User: My target is the protein component of ribonuclease P from Rikenellaceae, and I have an 88-residue minibinder for it.

Target: MTKVERLHTEGKKYYSYPYRLYVLDNTDGDADETVISVPKKIFKRAVKRNLVRRRTREALRHIKKECPDFAGKDILMVYTANEILEYGKIAECLSNALAKVAQGA

Starting binder: LKELIKDMLKIVKKYKRIVRKKRRNRRRKLKLIDKVEKILKGAKGVSKEKFDNYIFDVFEDLEKIIDDDDDADEKIFKKFEKVLKEAQ

Folding the sequences together gives this model.
């Protein structure tokens, strides 16, 4: 079973607009893994999916710099909004989502 | 949350009427939207923290409903998103 399949099947579920999150504790002793999924059914053009992924990864990189030891978890993030949010909004929403995960562990 | 669930159930009711008139994927879509309806009814009276778990499942099932060439499917997704965004 792949890491993504484990996250989808066994992960603890969190909703924080615009993300659905599946979360597992990283017990393997390696670096935390984060997977960003943008559904093809909602965003049919790859350019739009890649834009959302890039903005999410960029925001995540910034958050990890400011909070360098973030939770010790593997996370699958699924973007569920029907619009492409601006970077500032994605960064705000991602910060809220990760705070929920850290507190709800 | 009571008003939010009521608004979402109204959206479900309208979507069911549209789907019943369709030929393509009618049974699959009705099965999935019936699951969404059941989730929403079960969410009545739950705490805010538990409510988020129900919303997770709603959007997971809504994503499964969407066909590439059916505007009604995208419309129900957009309506749910709008209602949730306004309730924040």
């Amino acid at each position: 079973m792949t890491k993504v399949e484990r996250l989808h099947t066994e992960g603890k579920k969190y909703y924080s607009y615009p993300y659905r999150l599946y979360v597992l504790d990283n017990t393997d002793g390696d670096a935390d893994e984060t997977v960003i999924s943008v559904p093809k059914k909602i965003f049919k053009r790859a350019v739009k999916r890649n834009l959302v992924r890039r903005r999410t990864r960029e925001a995540l990189r910034h958050i990890k710099k400011e909070c360098p030891d973030f939770a010790g978890k593997d996370i699958l993030m699924v973007y569920t909004a029907n619009e492409i949010l601006e970077y500032g909004k994605i960064a705000e929403c991602l910060s809220n989502a990760l705070a929920k995960v850290a507190q709800g562990a | 949350l009571k008003e939010l669930i009521k608004d979402m159930l109204k959206i479900v009711k309208k979507y069911k009427r549209i789907v019943r008139k369709k030929r393509r994927n009618r049974r699959r879509k009705l099965k999935l939207i019936d699951k969404v309806e059941k989730i929403l009814k079960g969410a009545k009276g739950v705490s805010k923290e538990k409510f988020d778990n129900y919303i997770f499942d709603v959007f997971e099932d809504l994503e499964k409903i969407i066909d590439d060439d059916d505007d009604a499917d995208e419309k129900i997704f957009k309506k749910f998103e709008k209602v949730l965004k306004e309730a924040q």

What is the site like?

Expert: The target's strands expose Tyr15 and Tyr22 beside positively charged Lys13 and Arg20. Nearby loops carry Tyr17, Lys41, Ile42, Lys44 and the stretch from Thr80 to Glu83. The binder meets this surface with helices 3 and 4 and the loop between them. All structures and outcomes here are model predictions, so experiments could show something different. Each round is compared with the parent, the best design so far.

User: What happens with binder Glu60 to Trp and Asp68 to Tyr?

Expert: The variant ranks far lower. In the parent, Glu60 on helix 3 forms a salt bridge with target Lys13, rests against Arg20 and hydrogen-bonds to Tyr22, while the binder's loop residue Asp68 touches target Lys44. The variant cannot be placed reliably on the target. Trading two acids for bulky aromatics plausibly suits this positive surface poorly, but neither edit can be singled out.

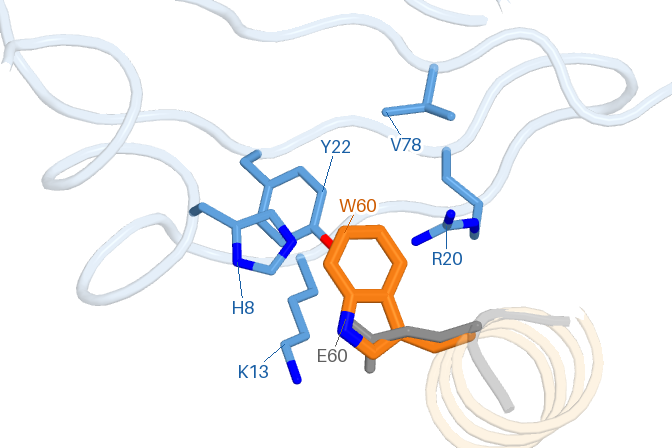
Glu60 to Trp, overlaid on the parent's pose near target Lys13, Arg20 and Tyr22, with the old side chain gray, the new one orange and target residues blue. Here and below, any dashes link polar atoms that lie close in one sampled model; a bond that most other predictions lack is treated as absent in the text.

User: And Phe77 to Thr with Lys78 to Ser?

Expert: The predicted effect is neutral, so the parent stays. On helix 4, Phe77 lies against target Ile42, Thr80 and Asn82, whereas threonine only grazes Asn82. Ser78 hydrogen-bonds to that same asparagine, which the lysine simply touches. This bond and new contacts elsewhere, including a salt bridge from binder Glu49 to target Lys12, may offset the lost packing.

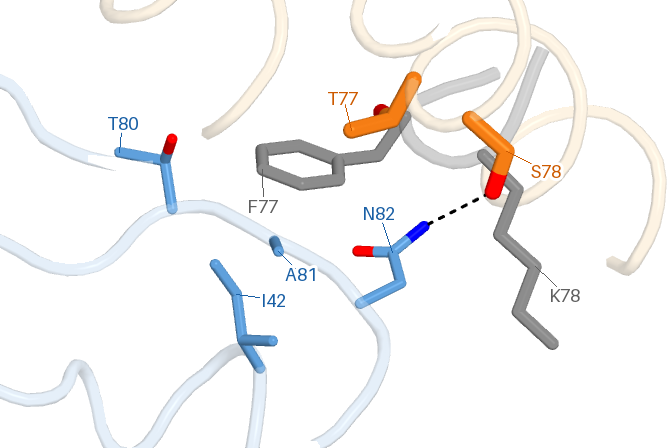
Phe77 to Thr and Lys78 to Ser, with target Ile42, Thr80, Ala81 and Asn82.

User: What about Glu81 to Arg and Lys85 to Leu?

Expert: This design is far less likely to bind, by the model. Glu81 on helix 4 hydrogen-bonds to target Tyr17 and the backbone of Asn82, and binder Lys85 pairs with target Glu83. No dependable arrangement emerges for the variant. Arginine may be too long for this spot, or the lost salt bridge may matter.

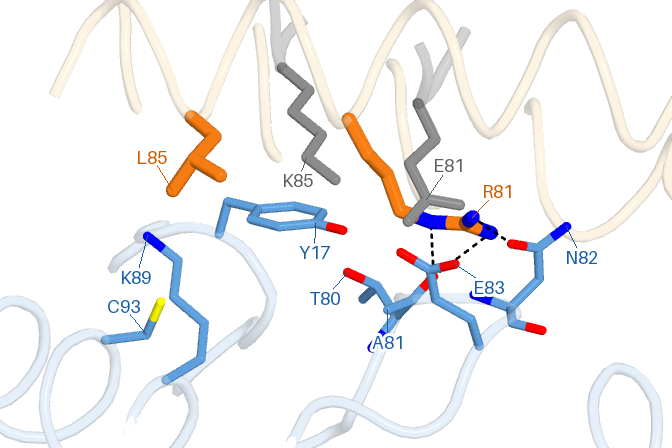
Glu81 to Arg and Lys85 to Leu, with target Tyr17, Asn82 and Glu83.

User: How do Glu74 to Arg and Leu84 to Val fare?

Expert: They outperform the parent in silico by a wide margin, and both carry forward. Glu74 on helix 4 has a salt bridge with target Lys44. Arginine instead hydrogen-bonds to the backbone of target Lys41 and Ile42 and to Asn82, using its reach and multiple donors to link two loops. Farther along the helix, Val84 settles against target Tyr15, which leucine only brushes. Either edit, or both, could supply the gain.

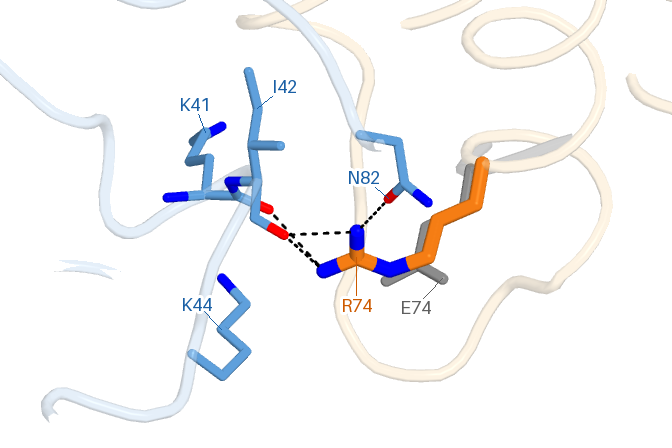
Glu74 to Arg, with target Lys41, Ile42, Lys44 and Asn82.

User: What does Ile55 to Met do on its own?

Expert: It is predicted to bind better and becomes the parent. Both side chains sit on helix 3 against target Tyr15, and binder Val84 now also reaches target Tyr17. Flexible, unbranched methionine may fit the aromatic ring more comfortably than isoleucine does.

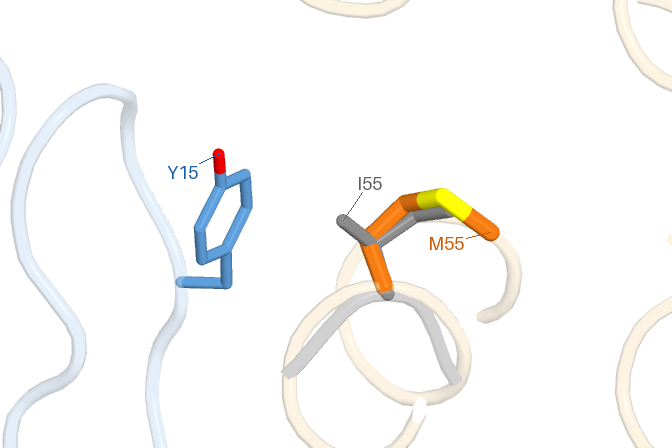
Ile55 to Met, beside target Tyr15.

User: And Phe77 to Tyr with Glu81 to Asn?

Expert: The pair ranks about level and is not kept. Tyr77 retains most of the phenylalanine's packing and adds a hydrogen bond to the backbone of target Thr80. Asn81 bonds there too, replacing the glutamate's bond to the backbone of target Asn82 and removing a negative charge near target Glu83. Meanwhile binder Phe56 loses touch with target Tyr15, so gains and losses may cancel.

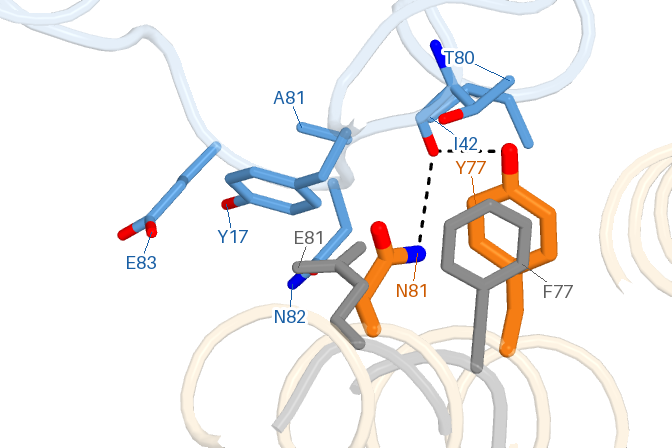
Phe77 to Tyr and Glu81 to Asn, with target Ile42, Thr80, Asn82 and Glu83.

User: What about Ala87 to Val?

Expert: Predicted binding is essentially unchanged, and alanine stays. Neither residue at this helix 4 position makes lasting contact with the target, so the added bulk probably has nothing to press against.

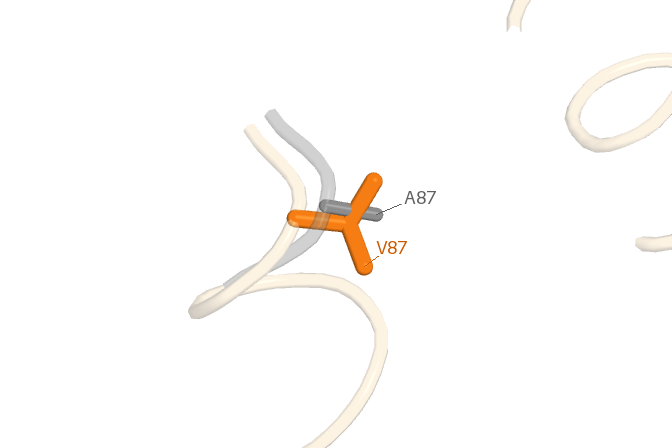
Ala87 to Val, with no target residue close enough to draw.

User: And Phe77 to Leu?

Expert: The predicted effect is negative. Leucine still meets target Ile42 and Asn82 but gives up Thr80 and Ala81. Binder Arg74 also loses its bonds to the target backbone, although binder Asp68 gains contacts nearby. The aromatic ring seems to span the two target loops better. Size cannot be the whole story, since the smaller threonine is tolerated alongside Ser78 in the starting design.

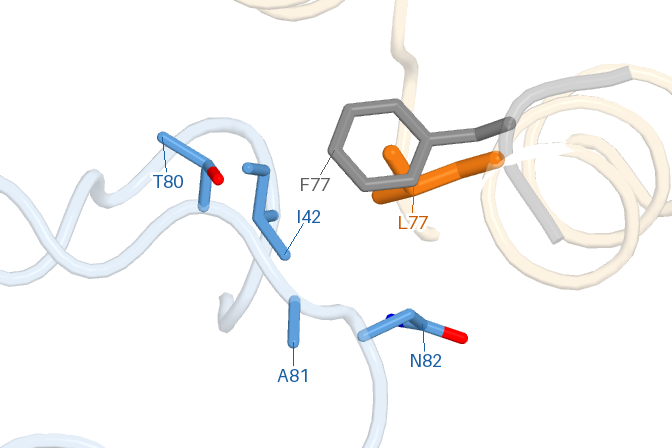
Phe77 to Leu, with target Ile42, Thr80, Ala81 and Asn82.

User: How about Ile66 to Val with Glu81 to Asn?

Expert: It performs on a par with the parent in silico, so neither edit is adopted. In the binder's loop, Ile66 leans on target Ile42, while the shorter valine only skims it and Lys41. Asn81 again bonds to the backbone of target Thr80, and binder Asp68 gains a backbone hydrogen bond with target Lys41. These may make up for the looser packing.

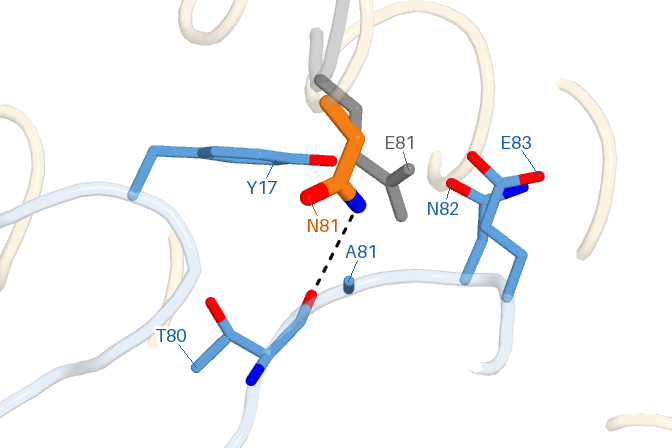
Glu81 to Asn, with target Tyr17, Thr80, Ala81 and Asn82.

User: What comes of Phe56 to Leu and Glu63 to Trp?

Expert: The variant is predicted to bind far worse. Both positions are on helix 3. Phe56 nestles among target Lys13, Tyr14, Tyr15, Arg20 and Tyr22, while binder Glu63 forms a salt bridge with target Arg20 and touches Pro39 and Ile42. The new contacts are unknown because the variant's placement is uncertain. Losing a broad ring and a charge pair could each be costly.

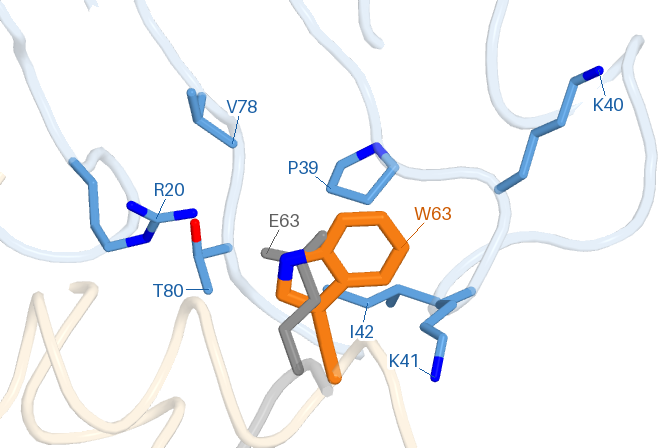
Glu63 to Trp, overlaid on the parent's pose near target Arg20, Pro39 and Ile42.

User: And Glu60 to Gln with Glu81 to Leu?

Expert: By the model, this is about as likely to bind as the parent, which stays. Gln60 keeps the contact with target Arg20 and hydrogen-bonds to Tyr22, suggesting that position 60 can do without a charge. Leu81 still lies against target Tyr17 and Ala81. It loses the bond to the backbone of target Asn82 but also removes the like charge near Glu83, perhaps an even trade.

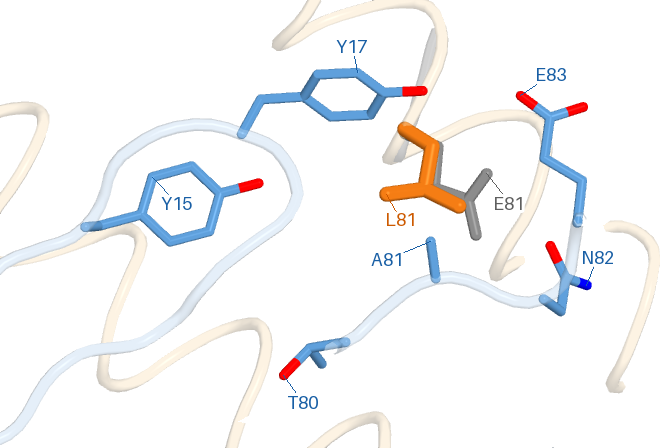
Glu81 to Leu, with target Tyr17, Ala81, Asn82 and Glu83.

User: What does Asp71 to Glu do?

Expert: The ranking hardly moves, and the edit is dropped. This helix 4 position keeps its charge and has no persistent target contact either way. Binder Arg74 loses its bond to the backbone of target Lys41 at no apparent cost.

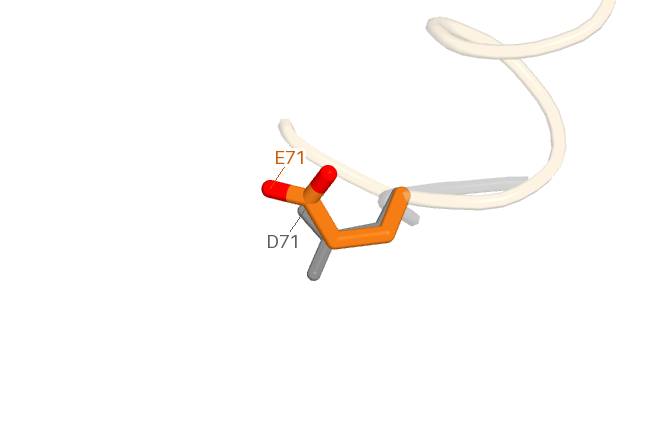
Asp71 to Glu, with no target residue near enough to show.

User: How about Asn53 to Glu and Glu63 to Tyr?

Expert: Together they underperform badly in silico. Position 53 on helix 3 only grazes target Lys13 before and after. Tyr63 fits against target Pro39, Lys41 and Ile42, but the salt bridge to Arg20 is gone, and binder Phe56 slips off target Tyr14 and Tyr15. Both variants with an aromatic at 63 fall sharply, which suggests that the acid matters, although each carries a second edit.

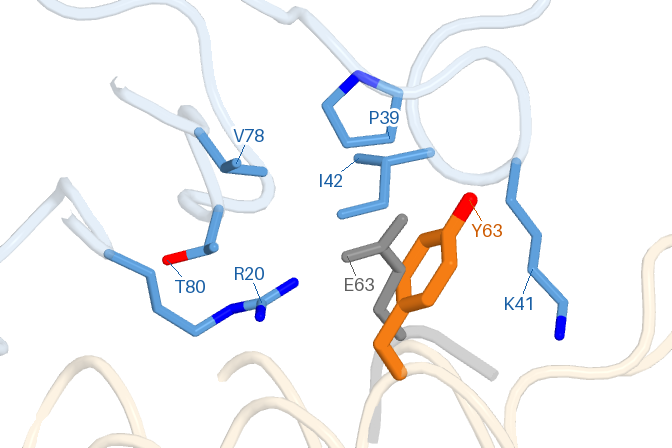
Glu63 to Tyr, with target Arg20, Pro39, Lys41 and Ile42.

User: And Lys79 to Gly with Glu81 to Asn?

Expert: This design ranks higher and becomes the parent. Position 79 on helix 4 has no stable target contact as either residue. Asn81 bonds to the backbone of target Thr80, stays against Ala81 and Asn82, and avoids the glutamate's like charge near Glu83. In the binder's loop, Asp67 gains a salt bridge with target Lys44, and Asp68 engages target Lys41 and Ile42. Asn81 brings no net gain in its earlier pairings, so it cannot take sole credit, and direct contacts do not explain what glycine adds.

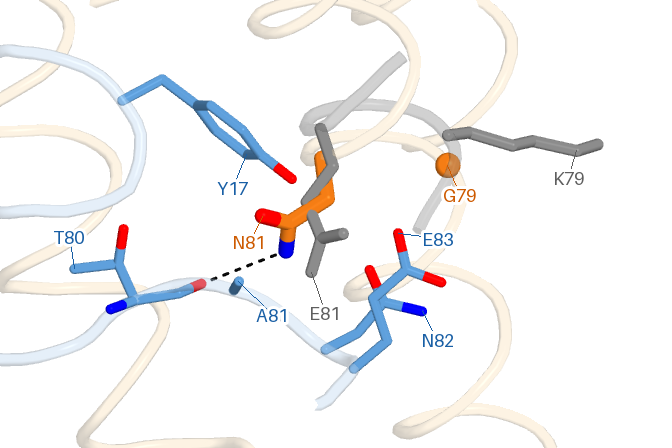
Lys79 to Gly and Glu81 to Asn, with target Thr80, Ala81, Asn82 and Glu83.

User: What about Phe56 to Met and Val84 to Met?

Expert: The model makes this variant less likely to bind. Met56 touches the same target residues as phenylalanine, plus Tyr15, and Met84 keeps the valine's contacts with target Tyr15 and Tyr17. Those contacts do not explain the drop. It may reflect changes in the binder's loop, where Ile66 and Asp68 let go of target Ile42, or the cost of ordering two flexible side chains.

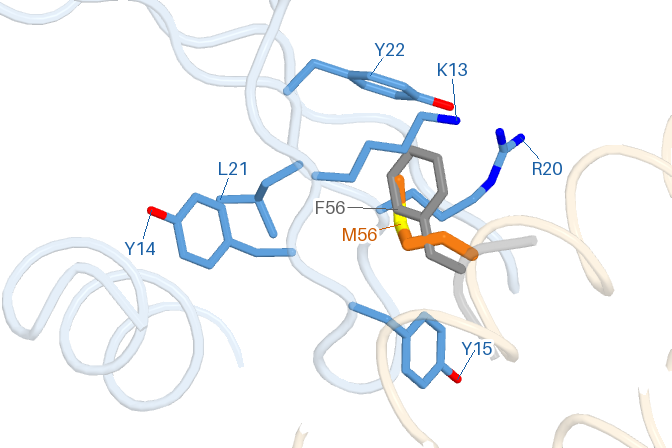
Phe56 to Met, with target Lys13, Tyr14, Tyr15, Arg20 and Tyr22.

User: How do Asp52 to Glu and Phe56 to Tyr fare?

Expert: The predicted effect is strongly negative. Asp52 on helix 3 pairs with target Lys100, whereas the longer glutamate finds no steady partner. Tyr56 touches target Tyr15 and Arg20 but leaves Lys13, Tyr14 and Tyr22, perhaps because its hydroxyl does not fit where the ring normally sits. Both edits look conservative, yet either could be responsible.

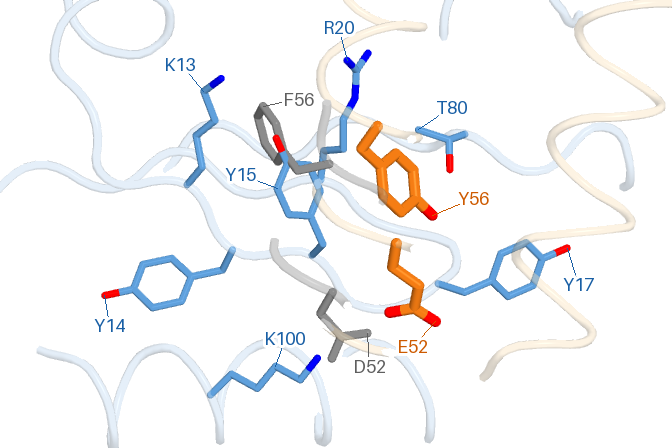
Asp52 to Glu and Phe56 to Tyr, with target Lys13, Tyr15, Arg20 and Lys100.

User: And Phe59 to Tyr with Ile66 to Thr?

Expert: The pair ranks far lower, so the parent stands. Tyr59 on helix 3 keeps the phenylalanine's contacts with target Tyr15 and Arg20 and adds Thr80. Thr66 leaves target Ile42 to hydrogen-bond with Lys41, while binder Asp67 and Asp68 lose their respective links to target Lys44 and Lys41. A rearranged loop or a poorly accommodated hydroxyl may outweigh the new bonds.

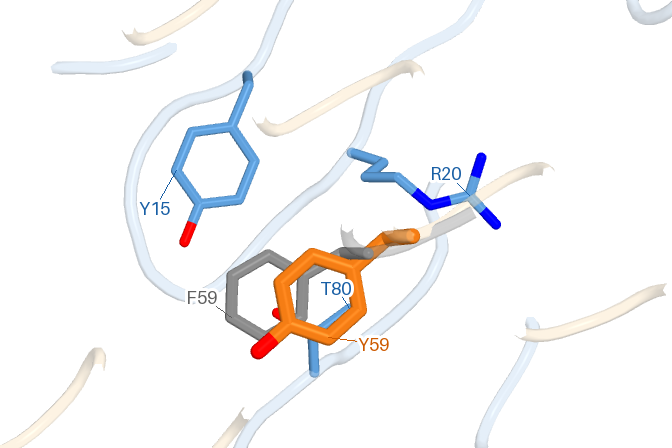
Phe59 to Tyr, with target Tyr15, Arg20 and Thr80.

User: Which design comes out best overall?

Expert: It combines Ile55 to Met, Glu74 to Arg, Lys79 to Gly, Glu81 to Asn and Leu84 to Val. It ranks far higher than the start, with a confidently predicted interface.

Final binder: LKELIKDMLKIVKKYKRIVRKKRRNRRRKLKLIDKVEKILKGAKGVSKEKFDNYMFDVFEDLEKIIDDDDDADRKIFKGFNKVVKEAQ

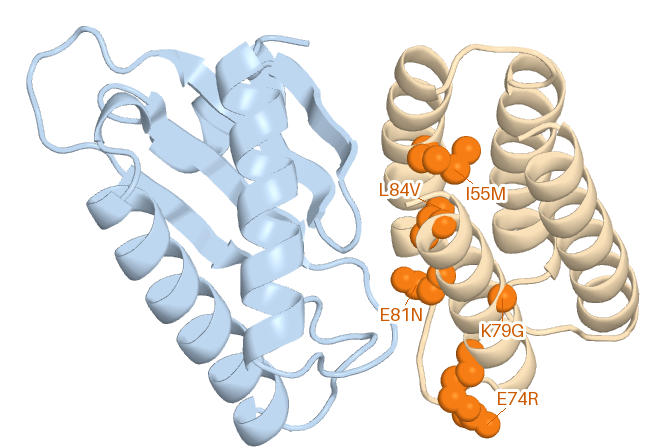
The whole final complex, with the target pale blue, the binder pale orange and side chains that differ from the start as orange spheres.

User: So what does this target want from a binder?

Expert: The predictions favor hydrophobic packing bordered by matching charges. On the binder's helix 3, Met55 and Phe59 cover target Tyr15, and Phe56 sits among target Lys13, Tyr14, Arg20 and Tyr22. Acids meet the target's basic residues: binder Asp52 pairs with Lys100, Glu63 with Arg20, and Asp67 and Asp69 with Lys44. Position 60 accepts glutamate or glutamine.

Toward the target's loops, they favor binder Ile66 and Phe77 against target Ile42, a compact Val84 against target Tyr15 and Tyr17, and Lys85 opposite target Glu83. Position 81 tolerates several side chains, with asparagine bonding to the target backbone. Arg74 arrives with Val84 in the largest gain, but its hydrogen bonds do not persist in the final model, so its role is uncertain.

The predictions disfavor leucine at 77. Paired edits also caution against aromatics in place of the interface acids, replacing Phe56, combining Arg81 with Leu85, and adding hydroxyls at 59 and 66 together.